# Mutating a minibinder against a KANL3/Tex30 hydrolase-like protein

The target was a KANL3/Tex30 alpha/beta hydrolase-like domain-containing protein from Rhizobium.

Target sequence: MLDRFLLQGPQDARFTILLAHGAGAPMDSASMTAAAEALAGSGFRVARFEFAYMAARRSGDRKPPPRAETLNPEYEAAIAELGVDGPLIIGGKSMGGRVASMIADDLHGRGKIAGLLCLGYPFHPPGQPTKLRTAHLKGLVTPALICQGTRDEFGTREEVPGYDLSDRIEILWLEDGDHDLKPRKKISGFSAADHLATMAKTAKAWAERLVL

Starting binder sequence: SAEEELDRLIRRFKRLVMEYEWFLQEEDEPNPAEYQEFRRRILALYQEIERHARKYGLTSDPLEDARDMVRDFLGL

This is the structural model for those sequences.
């Protein structure tokens, strides 16, 4: 059961965060690990899991991700398997955050989650800013925090303020950050570690404001 | 310069990986020929990056990122 999860952070943390990976990288990638460590360091219990297609790569079976309709039930199953008694925040990196966002309102309405955390939300394909994947975000009632790099080619600081998004969505902009929230240190003066610390601190403060 | 050319190659590589990542998220099943072509192009460009970096003795954080991405996205 729990051995499919990577778990870290205080066992008695007030909030648990469940994170799904992006389309092309596993739950233990450098990017996912650094984000999970930062959140755990801020006092969250953090759980990571893999969708079946990604887990299969460990035995050599390289399949592309299935449609979201398949991934949504897998995320719901992971929530049930984790079995959190206290407040649960769901989310993930890129695609993982998008899957969480599509199931969030049903779970929130049933009292199963307290909030949604997205790290680098994929609003549109690179170079095609009009192909938006935001329709379900317009009416979102789940409190959400989106942590976004200002240079993220899936949705930049210049583009996102023009979107019709629910007022329950708060956006943390990470200066000069790309899709992995990584800045160019010589240009911005920030390191990747600086941005992850800012993300984790903001996520903690945001979580403490959630109505439970 | 050699550094500028390395930076250009890495930018092309990262753009190609992002295009691949979105391709993987399309609603329809990925076309197998297109899927293999993305992987081939990513690998070829990565090999060019490593060849260039070795030729001129270059190291950088973006180069290490590219190495991580190849391992993660291609399983190498």
């Amino acid at each position: 059961m729990l051995d499919r999860f990577l778990l870290q952070g205080p066992q008695d943390a007030r909030f648990t965060i469940l994170l799904a990976h992006g389309a092309g990288a596993p739950m233990d990638s450098a990017s996912m690990t650094a984000a999970a460590e930062a959140l755990a360091g801020s006092g969250f219990r953090v759980a990571r899991f893999e969708f079946a297609y990604m887990a299969a790569r460990r035995s050599g079976d390289r399949k592309p991700p299935p449609r979201a309709e398949t991934l949504n039930p897998e995320y719901e199953a992971a929530i049930a398997e984790l079995g959190v008694d206290g407040p649960l925040i769901i989310g993930g990196k890129s695609m993982g955050g998008r899957v969480a966002s599509m199931i969030a309102d049903d779970l929130h309405g049933r009292g199963k989650i307290a909030g949604l955390l997205c790290l680098g939300y994929p609003f549109h394909p690179p170079g095609q800013p009009t192909k938006l994947r935001t329709a379900h975000l317009k009416g979102l009632v789940t409190p959400a925090l989106i942590c976004q790099g200002t240079r993220d080619e899936f949705g930049t600081r210049e583009e996102v303020p023009g979107y019709d998004l629910s007022d329950r969505i708060e956006i943390l902009w990470l200066e000069d950050g790309d899709h992995d929230l990584k800045p160019r240190k010589k240009i911005s003066g920030f390191s990747a570690a600086d941005h992850l610390a800012t993300m984790a601190k903001t996520a903690k403060a945001w979580a403490e404001r959630l109505v439970l | 310069s050699a550094e500028e050319e390395l930076d250009r190659l890495i930018r092309r590589f990262k753009r190609l990986v992002m295009e691949y990542e979105w391709f993987l998220q399309e609603e329809d099943e990925p076309n197998p020929a297109e899927y293999q072509e993305f992987r081939r192009r990513i690998l070829a460009l990565y090999q060019e990056i490593e060849r260039h970096a070795r030729k001129y003795g270059l190291t950088s954080d973006p180069l290490e990122d590219a190495r991580d991405m190849v391992r993660d996205f291609l399983g190498l």

Every structure and binding outcome here came from computation, and nothing was measured.

## M to V at position 18, D to G at position 72

The first mutant changed M to V at position 18 (helix 1) and D to G at position 72 (helix 3), and it scored below the starting design. The binder's M18 had rested against target E153 and F154, whereas valine reached only F154. Glycine gave up the aspartate's packing on target A25 and P26 and its backbone hydrogen bond to R57. Either loss could have been responsible, and the start remained the incumbent.

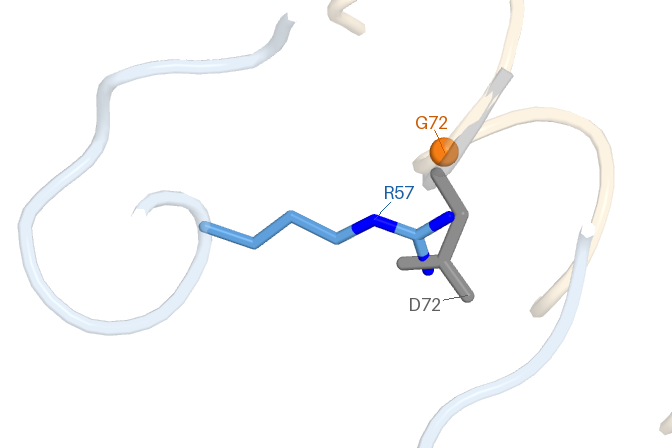
D to G at position 72 near target R57, with the old binder overlaid on the new pose, the old side chain gray, the new residue orange and the target blue. Here and below, any dashes link polar atoms that lie close in one sampled model; the text counts only contacts that most of the models share.

## Q to M at position 25

Changing Q to M at position 25, in helix 1, was predicted to strengthen binding greatly. Glutamine had touched target A23 and M95 and hydrogen-bonded to R133. Methionine kept M95 and the backbone hydrogen bond to R133, trading A23 and the side-chain bond for P122 and F154. A flexible, nonpolar chain probably suited these hydrophobic neighbors better than an amide did. The binder's D68 and D72 also gained contacts with target A30, and this mutant became the incumbent.

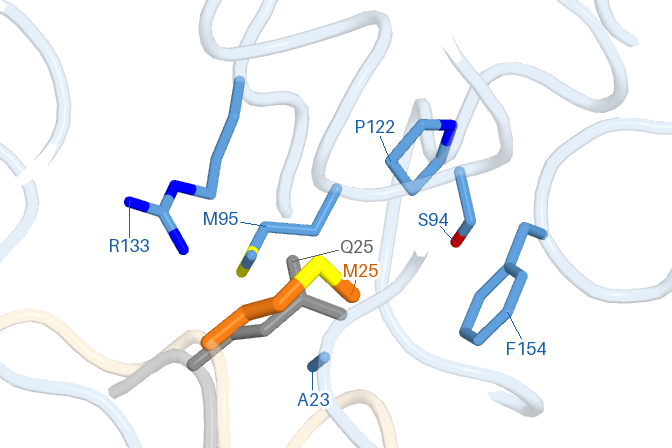
Q to M at position 25, among target A23, S94, M95, P122, R133 and F154.

## W to K at position 22, L to S at position 74

With W to K at position 22 (helix 1) and L to S at position 74 (helix 3), the design scored far below the incumbent. Tryptophan had spread across target P122, H124, P125, P126, R133 and F154, of which lysine retained only P126. Serine added a backbone hydrogen bond to target R62, while binder R15 lost its salt bridge with target E153. Putting a positive charge on a largely nonpolar patch near R133 was the likelier cause, although neither mutation was tested alone.

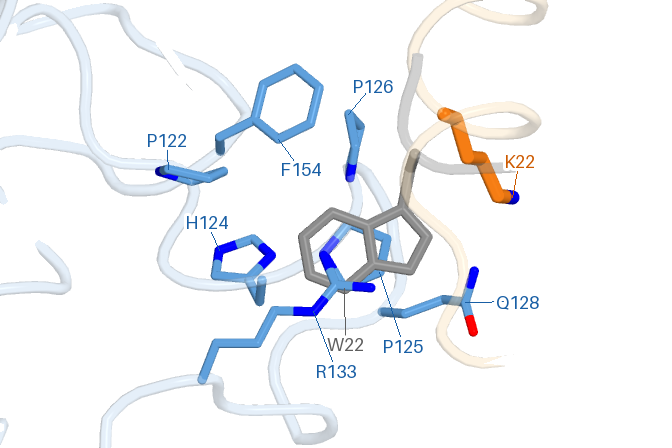
W to K at position 22, with target P122, H124, P125, P126, R133 and F154.

## R to K at position 39, D to S at position 65

Pairing R to K at position 39 (helix 2) with D to S at position 65 (helix 3) left predicted binding about the same. Lysine lost the arginine's packing against target R62 but still placed a like charge beside it. Serine replaced a salt bridge to target K182 with a hydrogen bond, which may have been an adequate substitute. Neither mutation was kept.

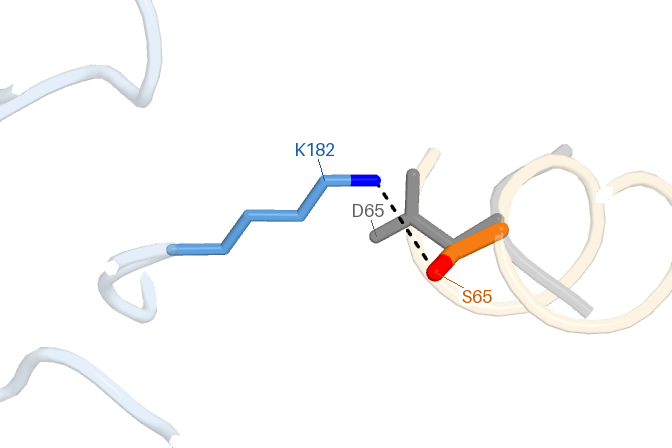
D to S at position 65, beside target K182.

## E to Y at position 27, R to V at position 39

Together, E to Y at position 27, in the loop after helix 1, and R to V at position 39 were predicted to impair binding severely. The binder's E27 had formed a salt bridge with target R133, but tyrosine merely grazed target P65. Valine made no lasting contact, and binder D72 and F73 lost interactions with target A30 and G24, respectively. Any relief from removing a positive charge near target R62 was apparently outweighed, though the blame could not be divided between the mutations.

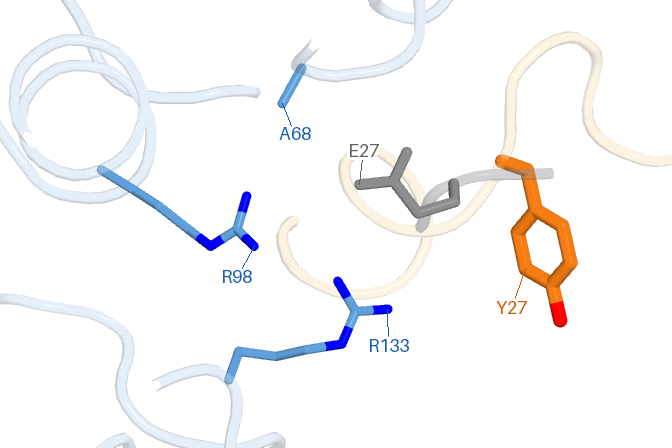
E to Y at position 27, with target A68, R98 and R133.

## D to A at position 65

The mutant with D to A at position 65 scored level with the incumbent and was set aside. Alanine could not form the salt bridge with target K182, and binder M25 also lost its backbone hydrogen bond to target R133. Neither interaction seemed essential. Salt bridges often contribute little when water can solvate both partners.

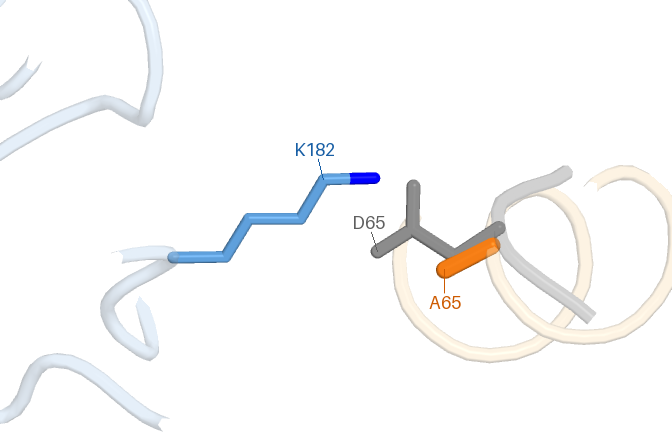
D to A at position 65, next to target K182.

## E to D at position 27

Shortening E to D at position 27 made no appreciable difference to predicted binding, so the glutamate stayed. Aspartate preserved the salt bridge with target R133. Read alongside the tyrosine mutant, this suggested that charge mattered more here than length.

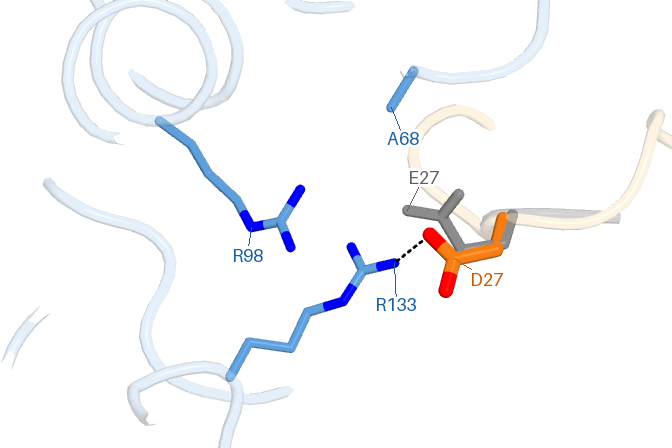
E to D at position 27, shown with target A68, R98 and R133.

## L to I at position 74

Swapping L to I at position 74 produced a near tie, and the incumbent stood. Leucine had only brushed target R62, while isoleucine made a backbone hydrogen bond to it. Such a bond needs no particular side chain, as serine had shown, and it brought no evident benefit.

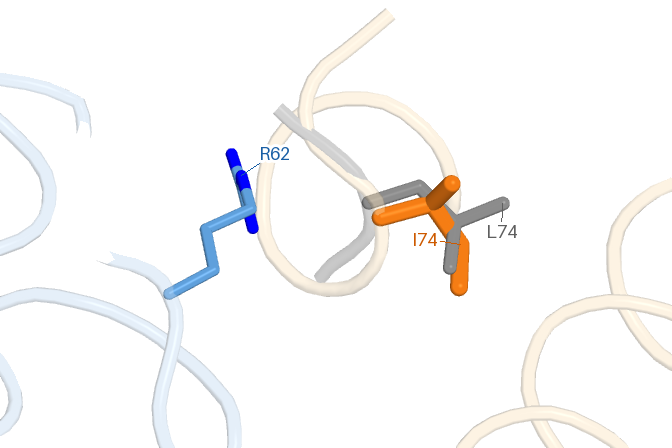
L to I at position 74, near target R62.

## R to F at position 15

After R to F at position 15, in helix 1, predicted binding was essentially unchanged. Phenylalanine kept the contact with target P126 and lay against E153 in place of the arginine's salt bridge. Binder M18 also reached P126. The added packing may have offset the lost charge pair, but the mutation was not carried forward.

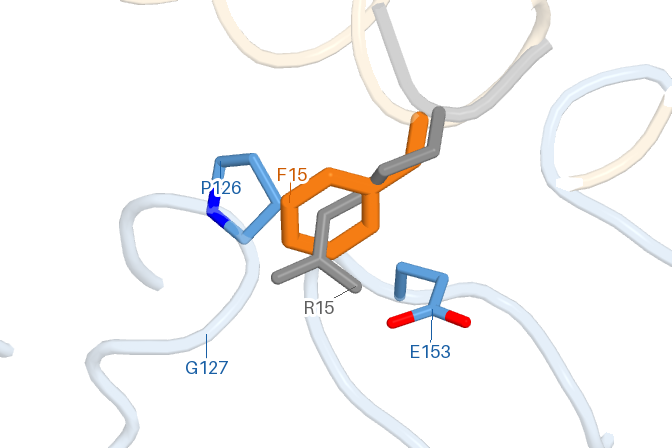
R to F at position 15, with target P126, G127 and E153.

## M to W at position 18, F to Y at position 73

Combining M to W at position 18 with F to Y at position 73 (helix 3) was predicted to improve binding. Tryptophan retained the methionine's contacts with target E153, F154 and H179 and extended to D178. Tyrosine stayed on target G24 and A25 and added a backbone hydrogen bond to R62. Nearby, binder E19 met target P126, and binder E21 hydrogen-bonded to the backbone of target A23.

A preference for broad coverage at position 18 would also fit the valine result, but neither mutant isolated that position. Both mutations entered the new incumbent.

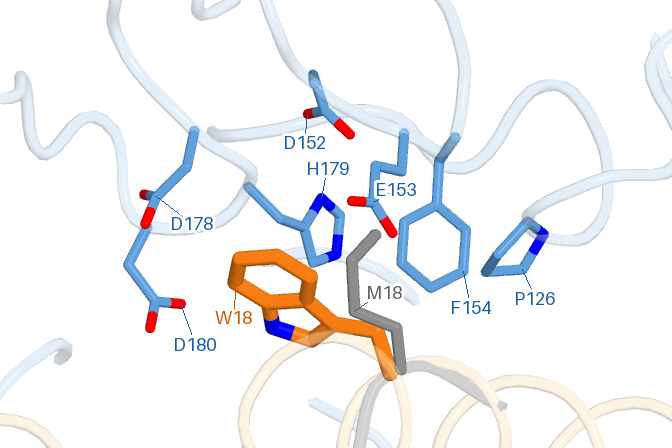
M to W at position 18, among target E153, F154, D178, H179 and their neighbors.

## R to I at position 15, E to D at position 21

A mutant carrying R to I at position 15 and E to D at position 21, both in helix 1, scored on a par with the incumbent and was not adopted. Isoleucine touched target E153 without a salt bridge, again suggesting that this charge pair was optional. The shorter acid lost its contacts with target A23 and F154 but still hydrogen-bonded to the backbone of G24. That bond may have sufficed, or a new salt bridge between binder D7 and target K186 may have compensated.

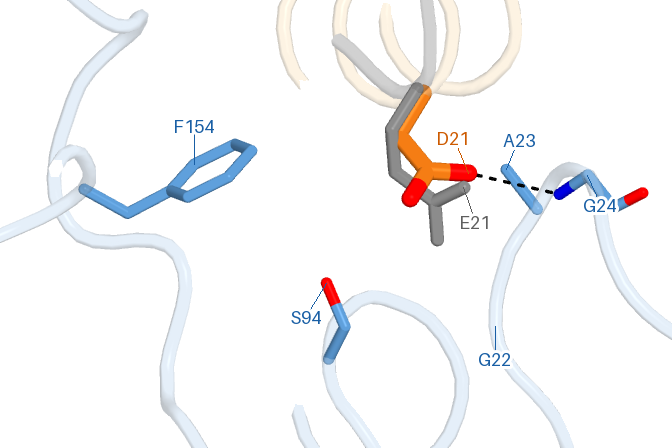
E to D at position 21, with target G22, A23, G24, S94 and F154.

## W to Q at position 22

Mutating W to Q at position 22 was predicted neither to strengthen nor to weaken binding noticeably. Glutamine lost target P122 and H124, but it packed against P125, P126 and F154 and hydrogen-bonded to R133. Tryptophan was retained, yet its ring was evidently replaceable. Unlike lysine, a neutral amide can accept a hydrogen bond from arginine, which might explain why it was tolerated.

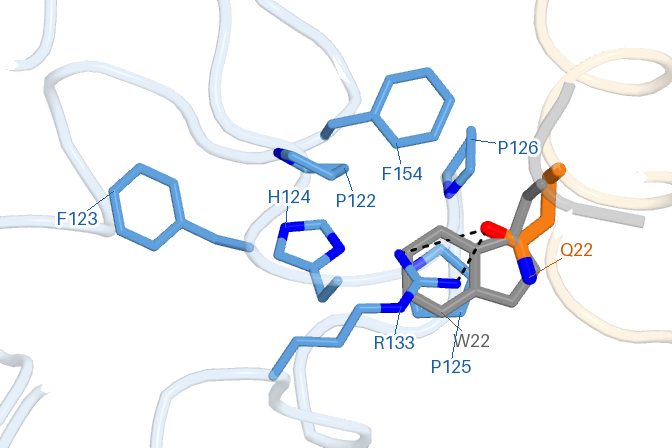
W to Q at position 22, beside target P122, H124, P125, P126, R133 and F154.

## M to W at position 25, D to Q at position 28

The design with M to W at position 25 and D to Q at loop position 28 scored below the incumbent. Tryptophan kept target M95 and P122 and added A23 and R98, so more contact did not ensure a better design. Glutamine lost the aspartate's contact with target R67 and found no stable partner. The rigid ring may have fitted poorly, or the acid near R67 may have mattered; the contacts did not settle which.

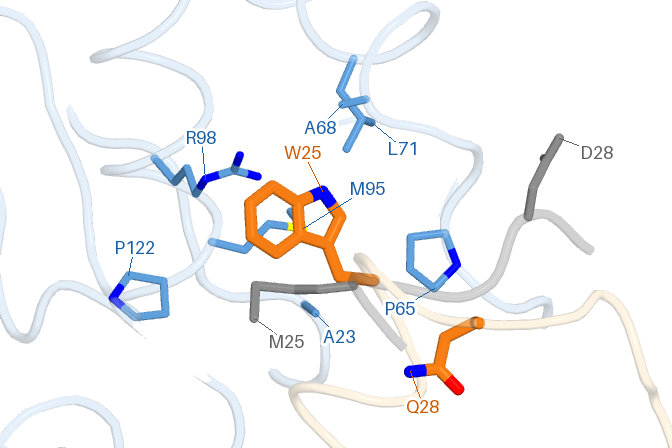
M to W at position 25 and D to Q at position 28, with target residues including A23, M95, R98 and P122.

## E to R at position 21, L to D at position 24

Introducing E to R at position 21 and L to D at position 24, both in helix 1, was predicted to weaken binding sharply. Glutamate had accepted hydrogen bonds from the backbone of target A23 and G24, which an arginine side chain cannot do. Arginine instead paired with target D180 while approaching the like charge of K93. Aspartate kept only P65 from the leucine's nonpolar patch of target A23, P64 and P65. Both mutations plausibly contributed to the decline.

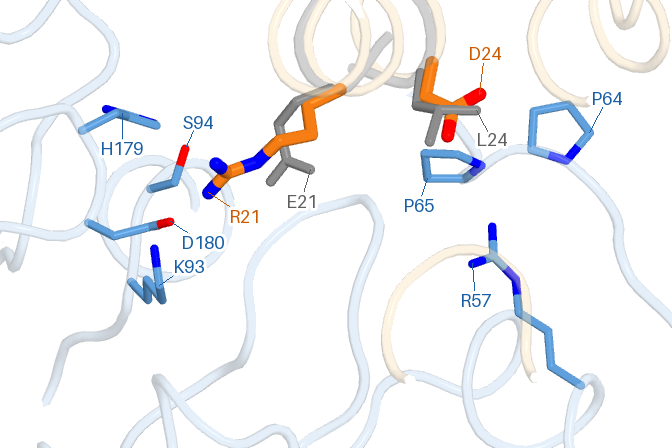
E to R at position 21 and L to D at position 24, with target residues including P64, P65, K93, H179 and D180.

## L to F at position 74

With L to F at position 74, the mutant scored about even with the incumbent and did not replace it. Like leucine, phenylalanine scarcely reached target R62, so the extra bulk seemingly went unused. Binder Y73 gained a backbone hydrogen bond to target R57 without apparent effect.

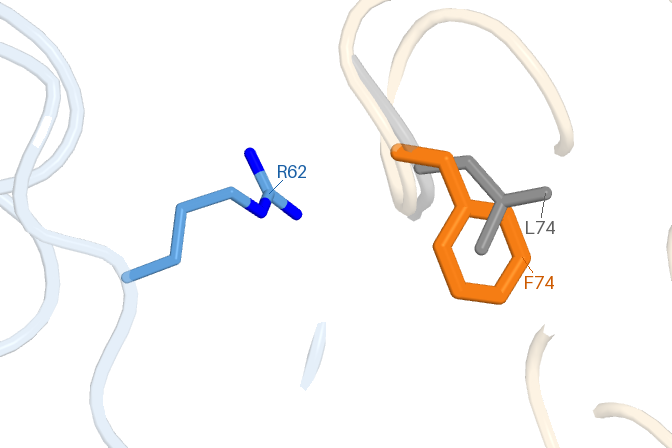
L to F at position 74, alongside target R62.

## What the predictions favored

The best design carried Q to M at position 25, M to W at position 18 and F to Y at position 73. It scored far above the start, and its interface was predicted with confidence.

Final binder sequence: SAEEELDRLIRRFKRLVWEYEWFLMEEDEPNPAEYQEFRRRILALYQEIERHARKYGLTSDPLEDARDMVRDYLGL

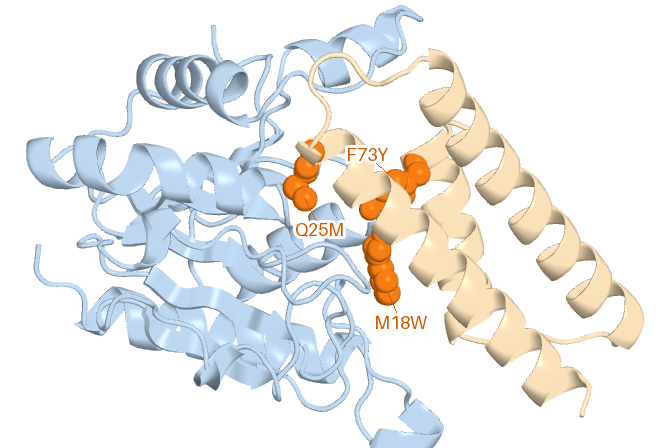
The final complex, with the target pale blue, the binder pale orange and the side chains that differ from the start as orange spheres.

Helix 1 carried most of the modelled interface. The clearest preference was for methionine at binder position 25, flexible and nonpolar against target M95 and P122. Paired mutations pointed less firmly to a large aromatic at 18, an acid at 21 facing the target backbone around G24, and a hydrophobic residue at 24 against target P64 and P65. Position 22 accepted tryptophan or glutamine, both of which engaged target P125, R133 and F154.

Beyond that helix, an aromatic at binder position 73 covered target G24 and A25. Acids at 27 and 28 appeared worth keeping, although binder E26 supplied the salt bridge to target R133 in the final model. Positions 15, 65 and 74 tolerated several substitutions without gain.

The predictions disfavored designs with a positive charge at 21 or 22, an acid at 24, tryptophan at 25, tyrosine at 27, or smaller residues at 18 and 72. Each of those warnings came from a double mutant, so its partner mutation may have shared the responsibility.